# Reading a minibinder interface on shikimate kinase

The target is shikimate kinase from Xanthomonadaceae, or possibly one domain of it. Its site comprises two helices, a short strand and the neighbouring loops, where charged side chains lie among nonpolar ones.

Target sequence: MAESIVVYGPMASGKSLNAEAICQAYGLKRVVELDERLQRKGEDWQLSQNDVVMLTNDQALAERTAQRMRVKTVAITEARLRVGAAWRALR

Starting minibinder, 86 residues: DAEDYFNSLVDNYDFEAEENIDAAVAEVAREKMREILDKKKDEYAGYTVDPLAMGPNEDGDYYLLLFFDDGDTFVSMFLYAFPAPQ

A model of the two together, with the target as the first chain:
Amino acid sequence: MAESIVVYGPMASGKSLNAEAICQAYGLKRVVELDERLQRKGEDWQLSQNDVVMLTNDQALAERTAQRMRVKTVAITEARLRVGAAWRALR
Amino acid sequence: DAEDYFNSLVDNYDFEAEENIDAAVAEVAREKMREILDKKKDEYAGYTVDPLAMGPNEDGDYYLLLFFDDGDTFVSMFLYAFPAPQ
């Protein structure tokens, strides 16, 4: 069981395409797209402090979420380095 | 008890201290927080609740976030997006 992270980076930075590779590189199990969840107005949902890669385009949201959940943020550029050769570039 | 704590938090949290949150947005966030905490008071009795309002996003929507912290290793997040009032 590993501590969750919040990965942030701009739109079209490869976060979603590489979400599974990021999970594997950090030893995590699940991906949650925060930006997608925010677009589902009126829906409630919950996250665990463990085993989750959270993804967002919004660095401020990533930082506030990570602070409150006592987990770390990871810039997408850092995640790309950690994933290494498995990283898939956008076309 | 949990009900007293949650009611005090709903009544007293200063949403307008958050960036870009005016009184109208704060009122929507507070009423949604009241609704959520009323529903979750038994499940999260004994948890610390940490509210947050943010926005607006590209679409003009705001967010209410509630973080439920058991004081140990578990934090749950509730997230609710709502349109700008009016």

Nothing here comes from an experiment: all structures and effects on binding are computed predictions.

The target's first helix in the site carries R37 and L38, its strand runs from W45 to L47, and its second helix carries L61, R64, T65, R68 and M69. Below, target residues are always called so, and all others belong to the binder. Each mutant is made from the template, the best design so far, and compared with it.

## The binder's sheet against the target's helices

Q: What does F67Y+L79N do to the starting design?

A: Predicted binding is essentially unchanged. F67, on strand 2, rests against target T65, R68 and M69; tyrosine gives up the methionine but hydrogen-bonds to the threonine. On strand 3, L79 lies against target L38 and W45, and asparagine hydrogen-bonds to the backbone of the first and to the second. These polar contacts may offset the lost packing and the loss of D50's salt bridge to target R68.

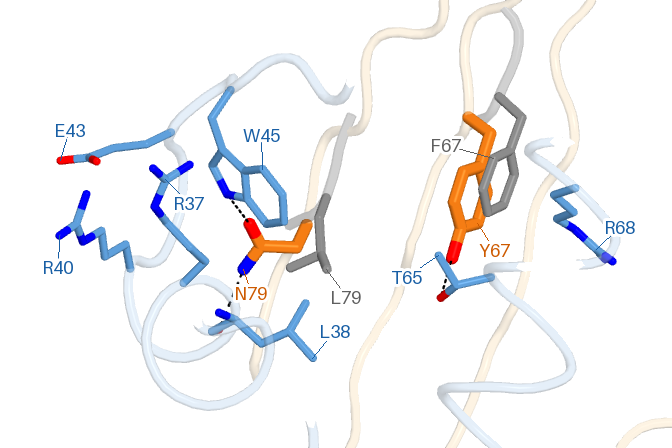
L79N and F67Y beside target L38, W45, T65 and R68, with old side chains gray, new ones orange and target residues blue. These views use one predicted model apiece and draw its polar contacts as dashes; some don't hold up in repeat predictions, and the text doesn't count them.

Q: How does L52I+A81G compare?

A: Predicted affinity holds about level, so the template stays. On strand 1, isoleucine keeps leucine's contact with target R64 and also reaches target R68, whose long carbon stem can accommodate a nonpolar neighbour. G81 only grazes target K41, where alanine sits closer. Elsewhere, F78 gains contact with target E43, and D72 loses its backbone hydrogen bond to target R70.

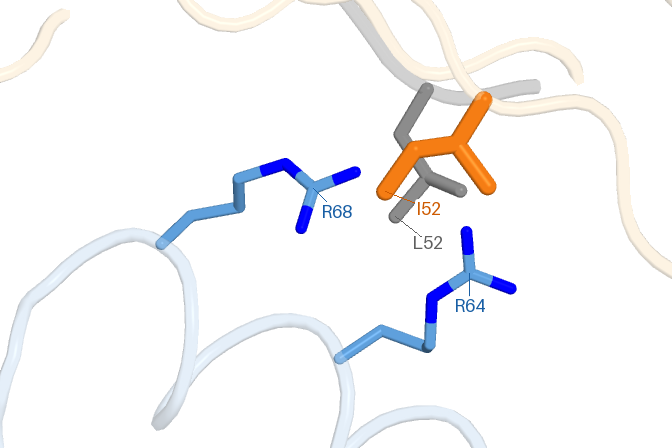
L52I with target R64 and R68.

Q: What follows from M54L+F67Q?

A: Predicted binding is reduced. In the template, M54 covers target A60, L61 and R64, while F67 lies further along the same helix. The mutant cannot be placed reliably, so its contacts are unknown. Glutamine may be too polar to replace the ring, or branched leucine may fit less well than flexible methionine.

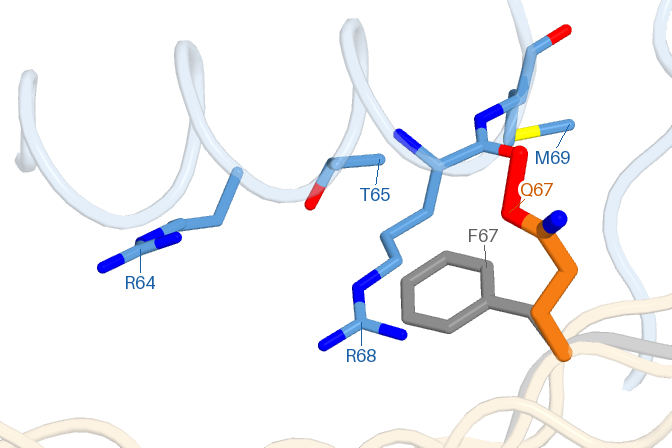
F67Q with target R64, T65, R68 and M69.

Q: And P51H+V75A+Y80K?

A: This mutant is predicted to destabilize the complex greatly. The template has a backbone hydrogen bond from P51 to target R68, with V75 against target M69 and Y80 against target G42. No dependable arrangement emerges for the mutant. Losing proline's rigidity, shrinking a nonpolar side chain and adding positive charge near a basic loop could each contribute.

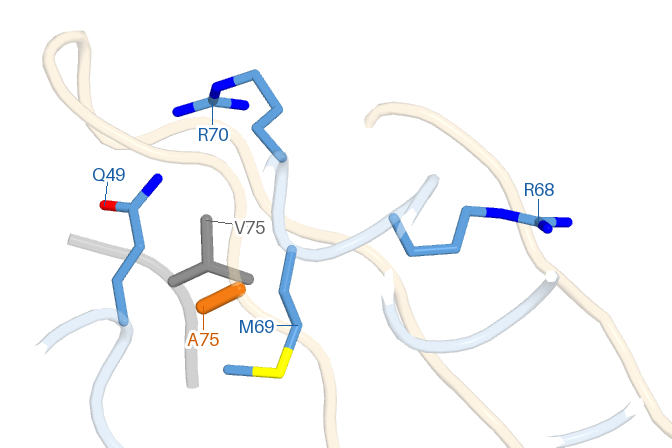
V75A laid onto the template's pose, near target Q49, R68, M69 and R70.

Q: Where does D50G+M77Q+Y80F land?

A: It is inferior by the score, and its position on the target is uncertain. Glycine removes the carboxylate that pairs with target R68, glutamine makes the side chain beside target W45 polar, and phenylalanine drops the hydroxyl of Y80. The first two seem likelier causes, though this mutant cannot separate them.

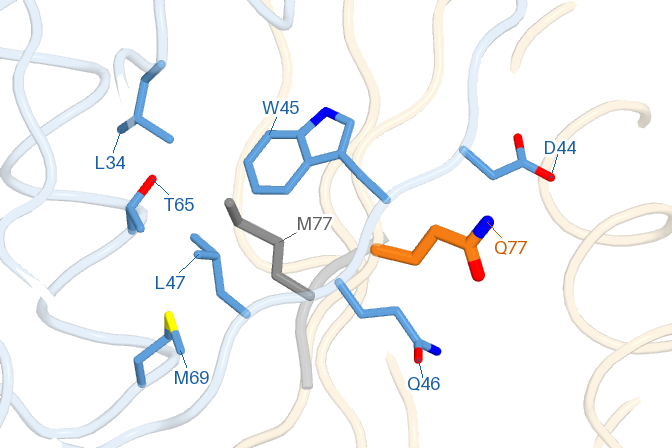
M77Q superimposed on the template's pose, among target L34, W45, L47, T65 and M69.

Q: What happens with K40L+F67H+V75F?

A: Predicted affinity falls. K40, on helix 3, has no lasting target contact, whereas F67 and V75 both touch target M69. A more polar ring at 67 and a bulkier group at 75 may spoil that shared patch, but there is no trustworthy mutant complex to confirm it.

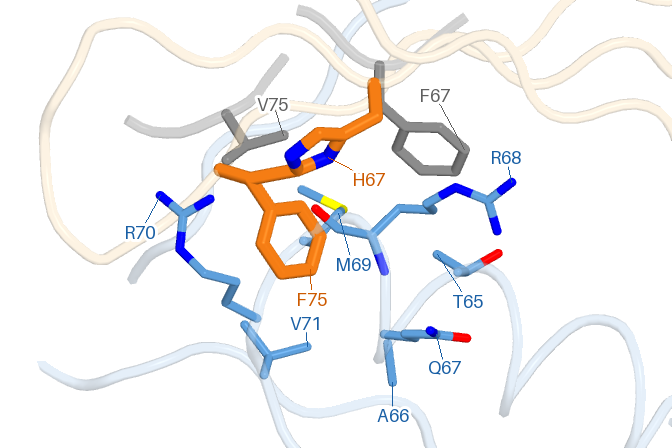
V75F and F67H laid onto the template's pose, beside target T65, R68, M69 and R70.

## The rim and the central strands

Q: What is the effect of S8D+D72N?

A: Predicted binding is improved, and this mutant becomes the template. Position 8, on helix 1, has no steady target contact before or after. In the loop before strand 3, D72's backbone hydrogen bond to target R70 gives way to glancing contact with target Q49 and R70. L52 gains target R68, while A81 loses target K41. These shifts do not readily explain the gain.

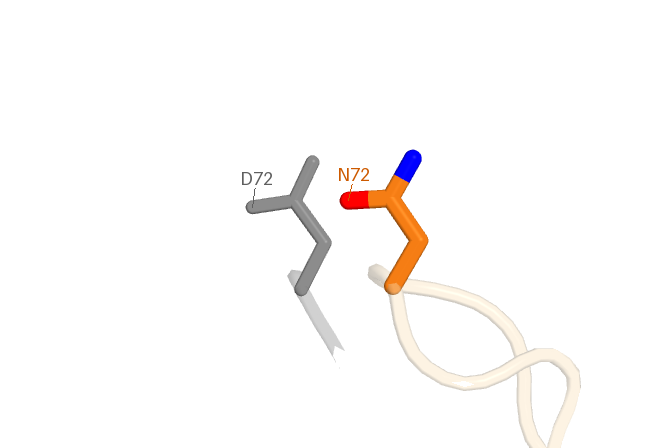
D72N, with no target residue near enough to draw.

Q: How does this template respond to L52A+F67I?

A: The modelled interface deteriorates. L52 lies along target R64 and R68, which alanine scarcely reaches. I67 retains target R68 but lacks the ring's contacts with target T65 and M69. Both smaller side chains cover less of the helix, which probably accounts for the decline.

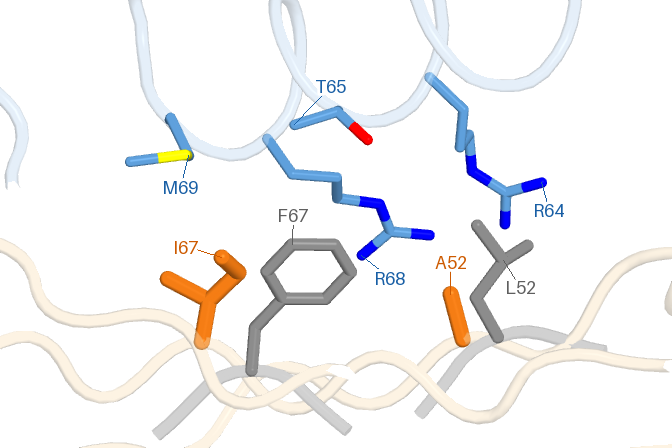
F67I and L52A facing target R64, T65, R68 and M69.

Q: What about D1S+L66V+T73K?

A: There is no clear change in predicted binding, and the mutations are not kept. Positions 1 and 66 make no regular target contact in either form. T73 only brushes target Q49, while K73 forms a backbone-to-backbone hydrogen bond with it. An added hydrogen bond does not guarantee a gain.

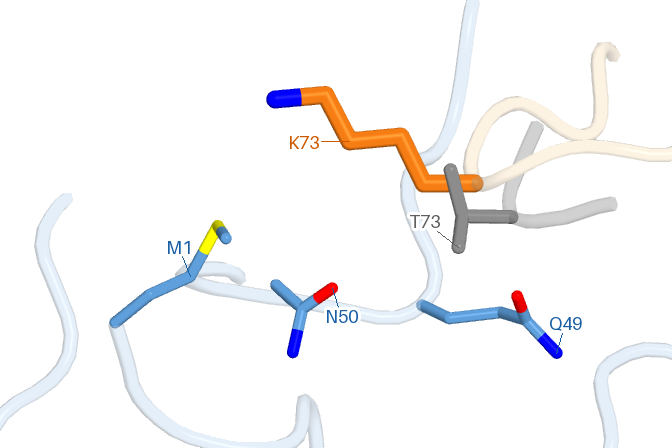
T73K with target M1, Q49 and N50.

Q: How does D1S+A23P+E31A fare?

A: It is about even with the template by the score and is set aside. Neither the first residue nor the two helix 3 positions engage the target, before or after. S76 loses contact with target Q46, and L79 with target W45, at no apparent net cost.

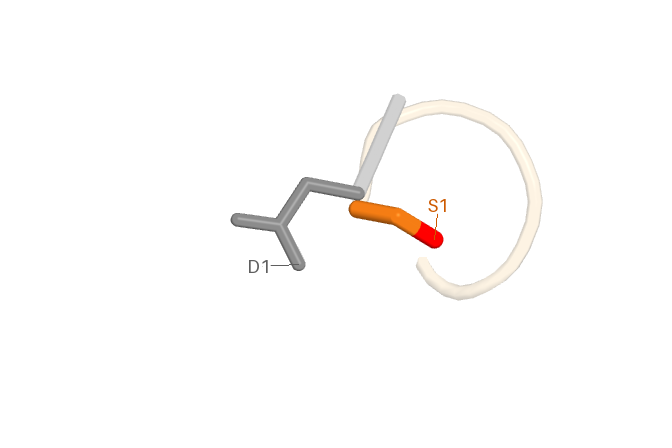
D1S, with no target residue within drawing distance.

Q: What comes of D50S+L65Y?

A: Predicted affinity falls sharply, and the mutant has no reliable placement. Serine cannot reproduce D50's charge pairing with target R68, and tyrosine may be too large where L65 meets target L61. Both mutants that replace D50 fare poorly, yet F67Y+L79N loses the same salt bridge harmlessly, so that bridge alone is an incomplete explanation.

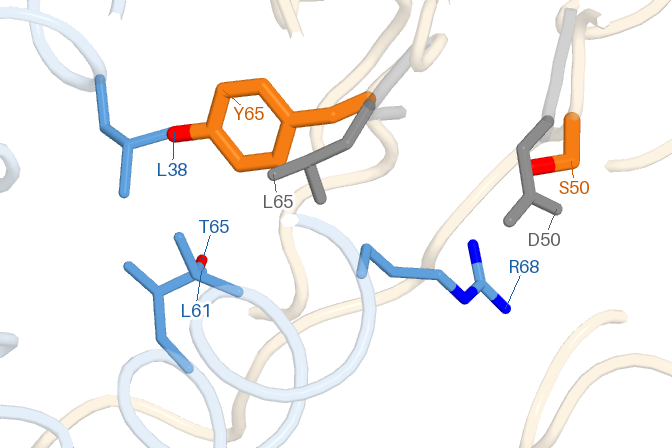
L65Y and D50S overlaid on the template's pose, with target L38, L61, T65 and R68.

Q: What would you expect from L65E+F74I?

A: The pair is predicted to destabilize the complex. Position 65 trades nonpolar contact with target L61 for a salt bridge to target R37, and position 74 moves from target Q46 to target M69 and R70. E18 loses its salt bridge to target R64, and packing is lost between D50 and target R68 and between M54 and target A60. The new charge pair may not repay a looser fit along that helix.

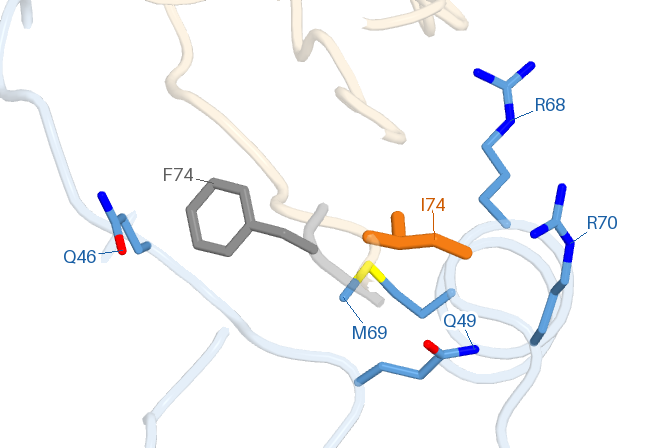
F74I with target Q46, Q49, M69 and R70.

## Strand 3 and the surrounding loops and helices

Q: What does M77A+Y80Q do?

A: Predicted binding stays much the same, as does the template. M77 touches target W45, L47 and T65 and shares a backbone hydrogen bond with the tryptophan. Alanine keeps the contact with target L47 and bonds to that backbone instead. Q80 loses tyrosine's faint contacts with target K41 and G42, and L79 leaves target W45. Backbone pairing may matter more at 77 than side-chain length.

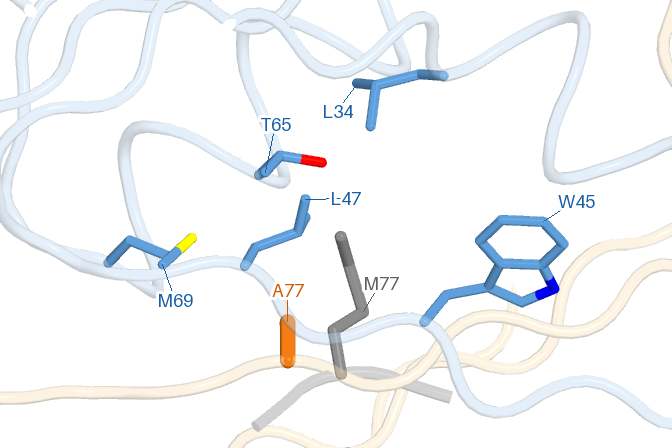
M77A among target L34, W45, L47, T65 and M69.

Q: How does D1S+Y47L+T73K turn out?

A: Predicted affinity rises substantially, and all three mutations enter the template. Loop positions 1 and 47 have no steady target contact either way, and position 73 goes from skimming target Q49 to skimming target R70. Elsewhere, K32 gains a salt bridge to target D44, although like-charged E35 also comes close, and F74 meets target N50. P51 and L52 lose their contacts with target R68, as does V75 with target M69.

Since D1S+L66V+T73K is neutral, Y47L is a plausible contributor, perhaps by changing how the binder settles. It is never tested alone, however.

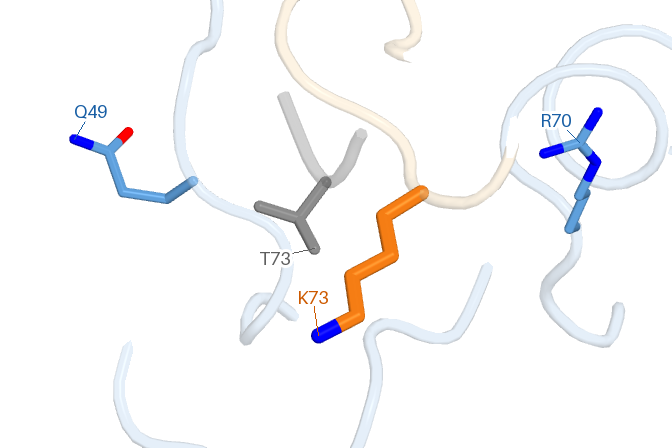
T73K with target Q49 and R70.

Q: What happens on adding E19F+L66V?

A: The modelled interface improves, and both mutations are carried forward. E19, on helix 2, has no lasting target contact, while F19 just reaches target R68. Position 66 remains outside the interface. P51 recovers its backbone hydrogen bond to target R68, L52 again lies against that arginine, and L79 gains target R37, although E18 loses its salt bridge to target R64. The benefit may be indirect and cannot be assigned to either mutation.

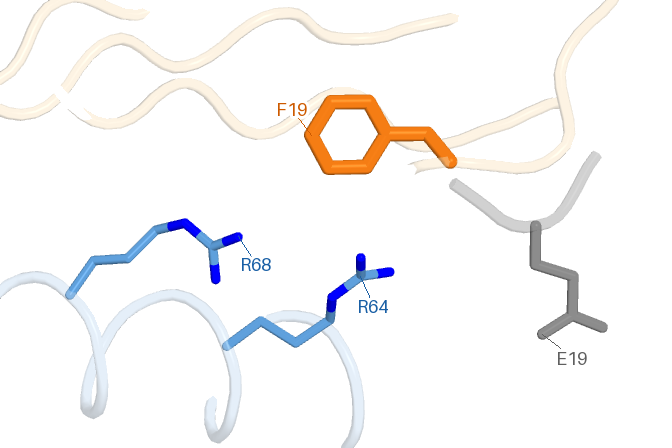
E19F beside target R64 and R68.

Q: And D59T+M77Q?

A: This mutant is far inferior by the score. T59 loses a marginal loop contact with target Q39. Q77 still touches target L47 but lacks methionine's backbone hydrogen bond to it, and neighbouring S76 loses its hydrogen bonds to target L47 and S48. F74 shifts from target N50 to target Q49, and L65 gains target L61. Given that alanine is tolerated at 77 in an earlier template, a polar amide in nonpolar surroundings may be what disturbs the strand pairing.

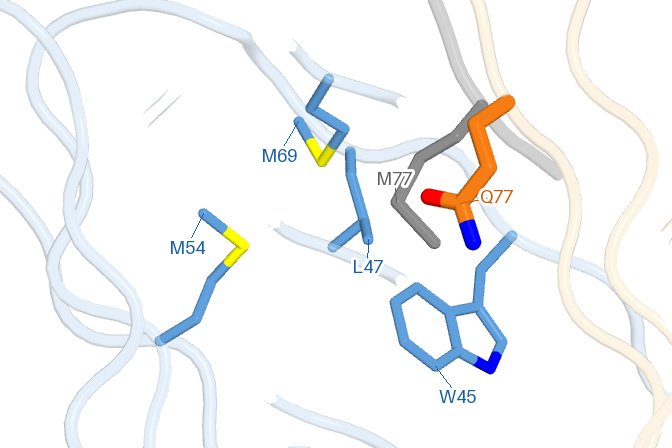
M77Q with target W45, L47, M54 and M69.

Q: What is the result of F67W+L79F+Y80F?

A: Predicted binding is greatly reduced, with no convincing placement for the mutant. In the template, F67 fits against target T65, R68 and M69, L79 nestles among target R37, L38 and W45, and Y80 covers target G42 and E43. The larger side chains at 67 and 79 may overfill their spaces, though a cost from Y80F cannot be excluded.

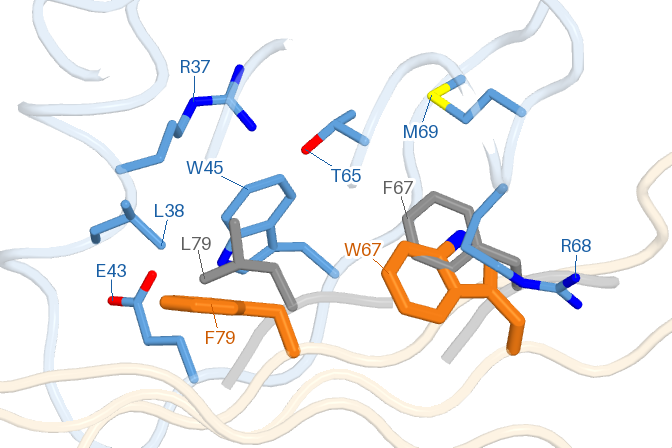
L79F and F67W laid onto the template's pose, near target R37, L38, W45, T65, R68 and M69.

## The interface as a whole

The best design carries D1S+S8D+E19F+Y47L+L66V+D72N+T73K. It is far superior to the start by the score, and its interface is predicted with confidence.

Final sequence: SAEDYFNDLVDNYDFEAEFNIDAAVAEVAREKMREILDKKKDEYAGLTVDPLAMGPNEDGDYYLLVFFDDGNKFVSMFLYAFPAPQ

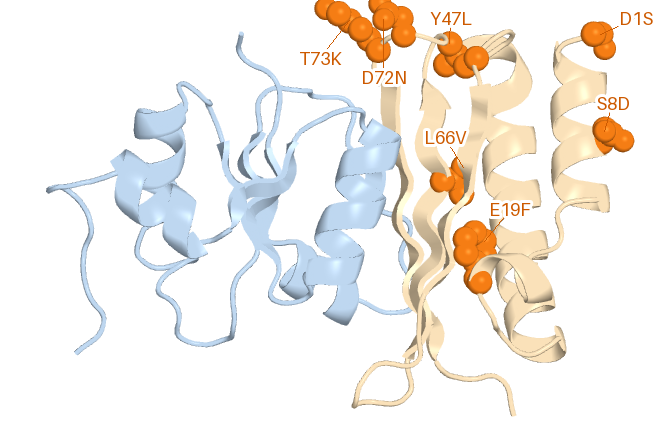
The whole final complex, with the target pale blue, the binder pale orange and side chains that differ from the start as orange spheres.

Along the target's second helix, the predictions favor a nonpolar surface bordered by acids. L52, M54 and F67 supply the surface, while D50 and D69 pair with target R68 and R70. Isoleucine is tolerated at 52 and tyrosine at 67. Glutamine, histidine, isoleucine and tryptophan at 67 all appear in inferior mutants, always alongside other mutations, suggesting a preference for a single six-membered ring.

Along the target's strand and the loop before it, they favor backbone pairing from M77, L79 and A81 to target L47, W45 and G42, supported by hydrogen bonds from S76. Side chains have some latitude here, since alanine at 77 and asparagine at 79 occur in neutral mutants. Nearby, Y63 covers target L38, D61 pairs with target K41, and K32 and K39 pair with target D44.

The changes to avoid, as far as combined mutations can show, are glutamine at 77, loss of the acid at 50, charge or extra bulk at 65, and larger side chains at 67 and 79. Every retained mutation lies at the rim or away from the target, so the predictions favor preserving the central contacts while varying the positions around them.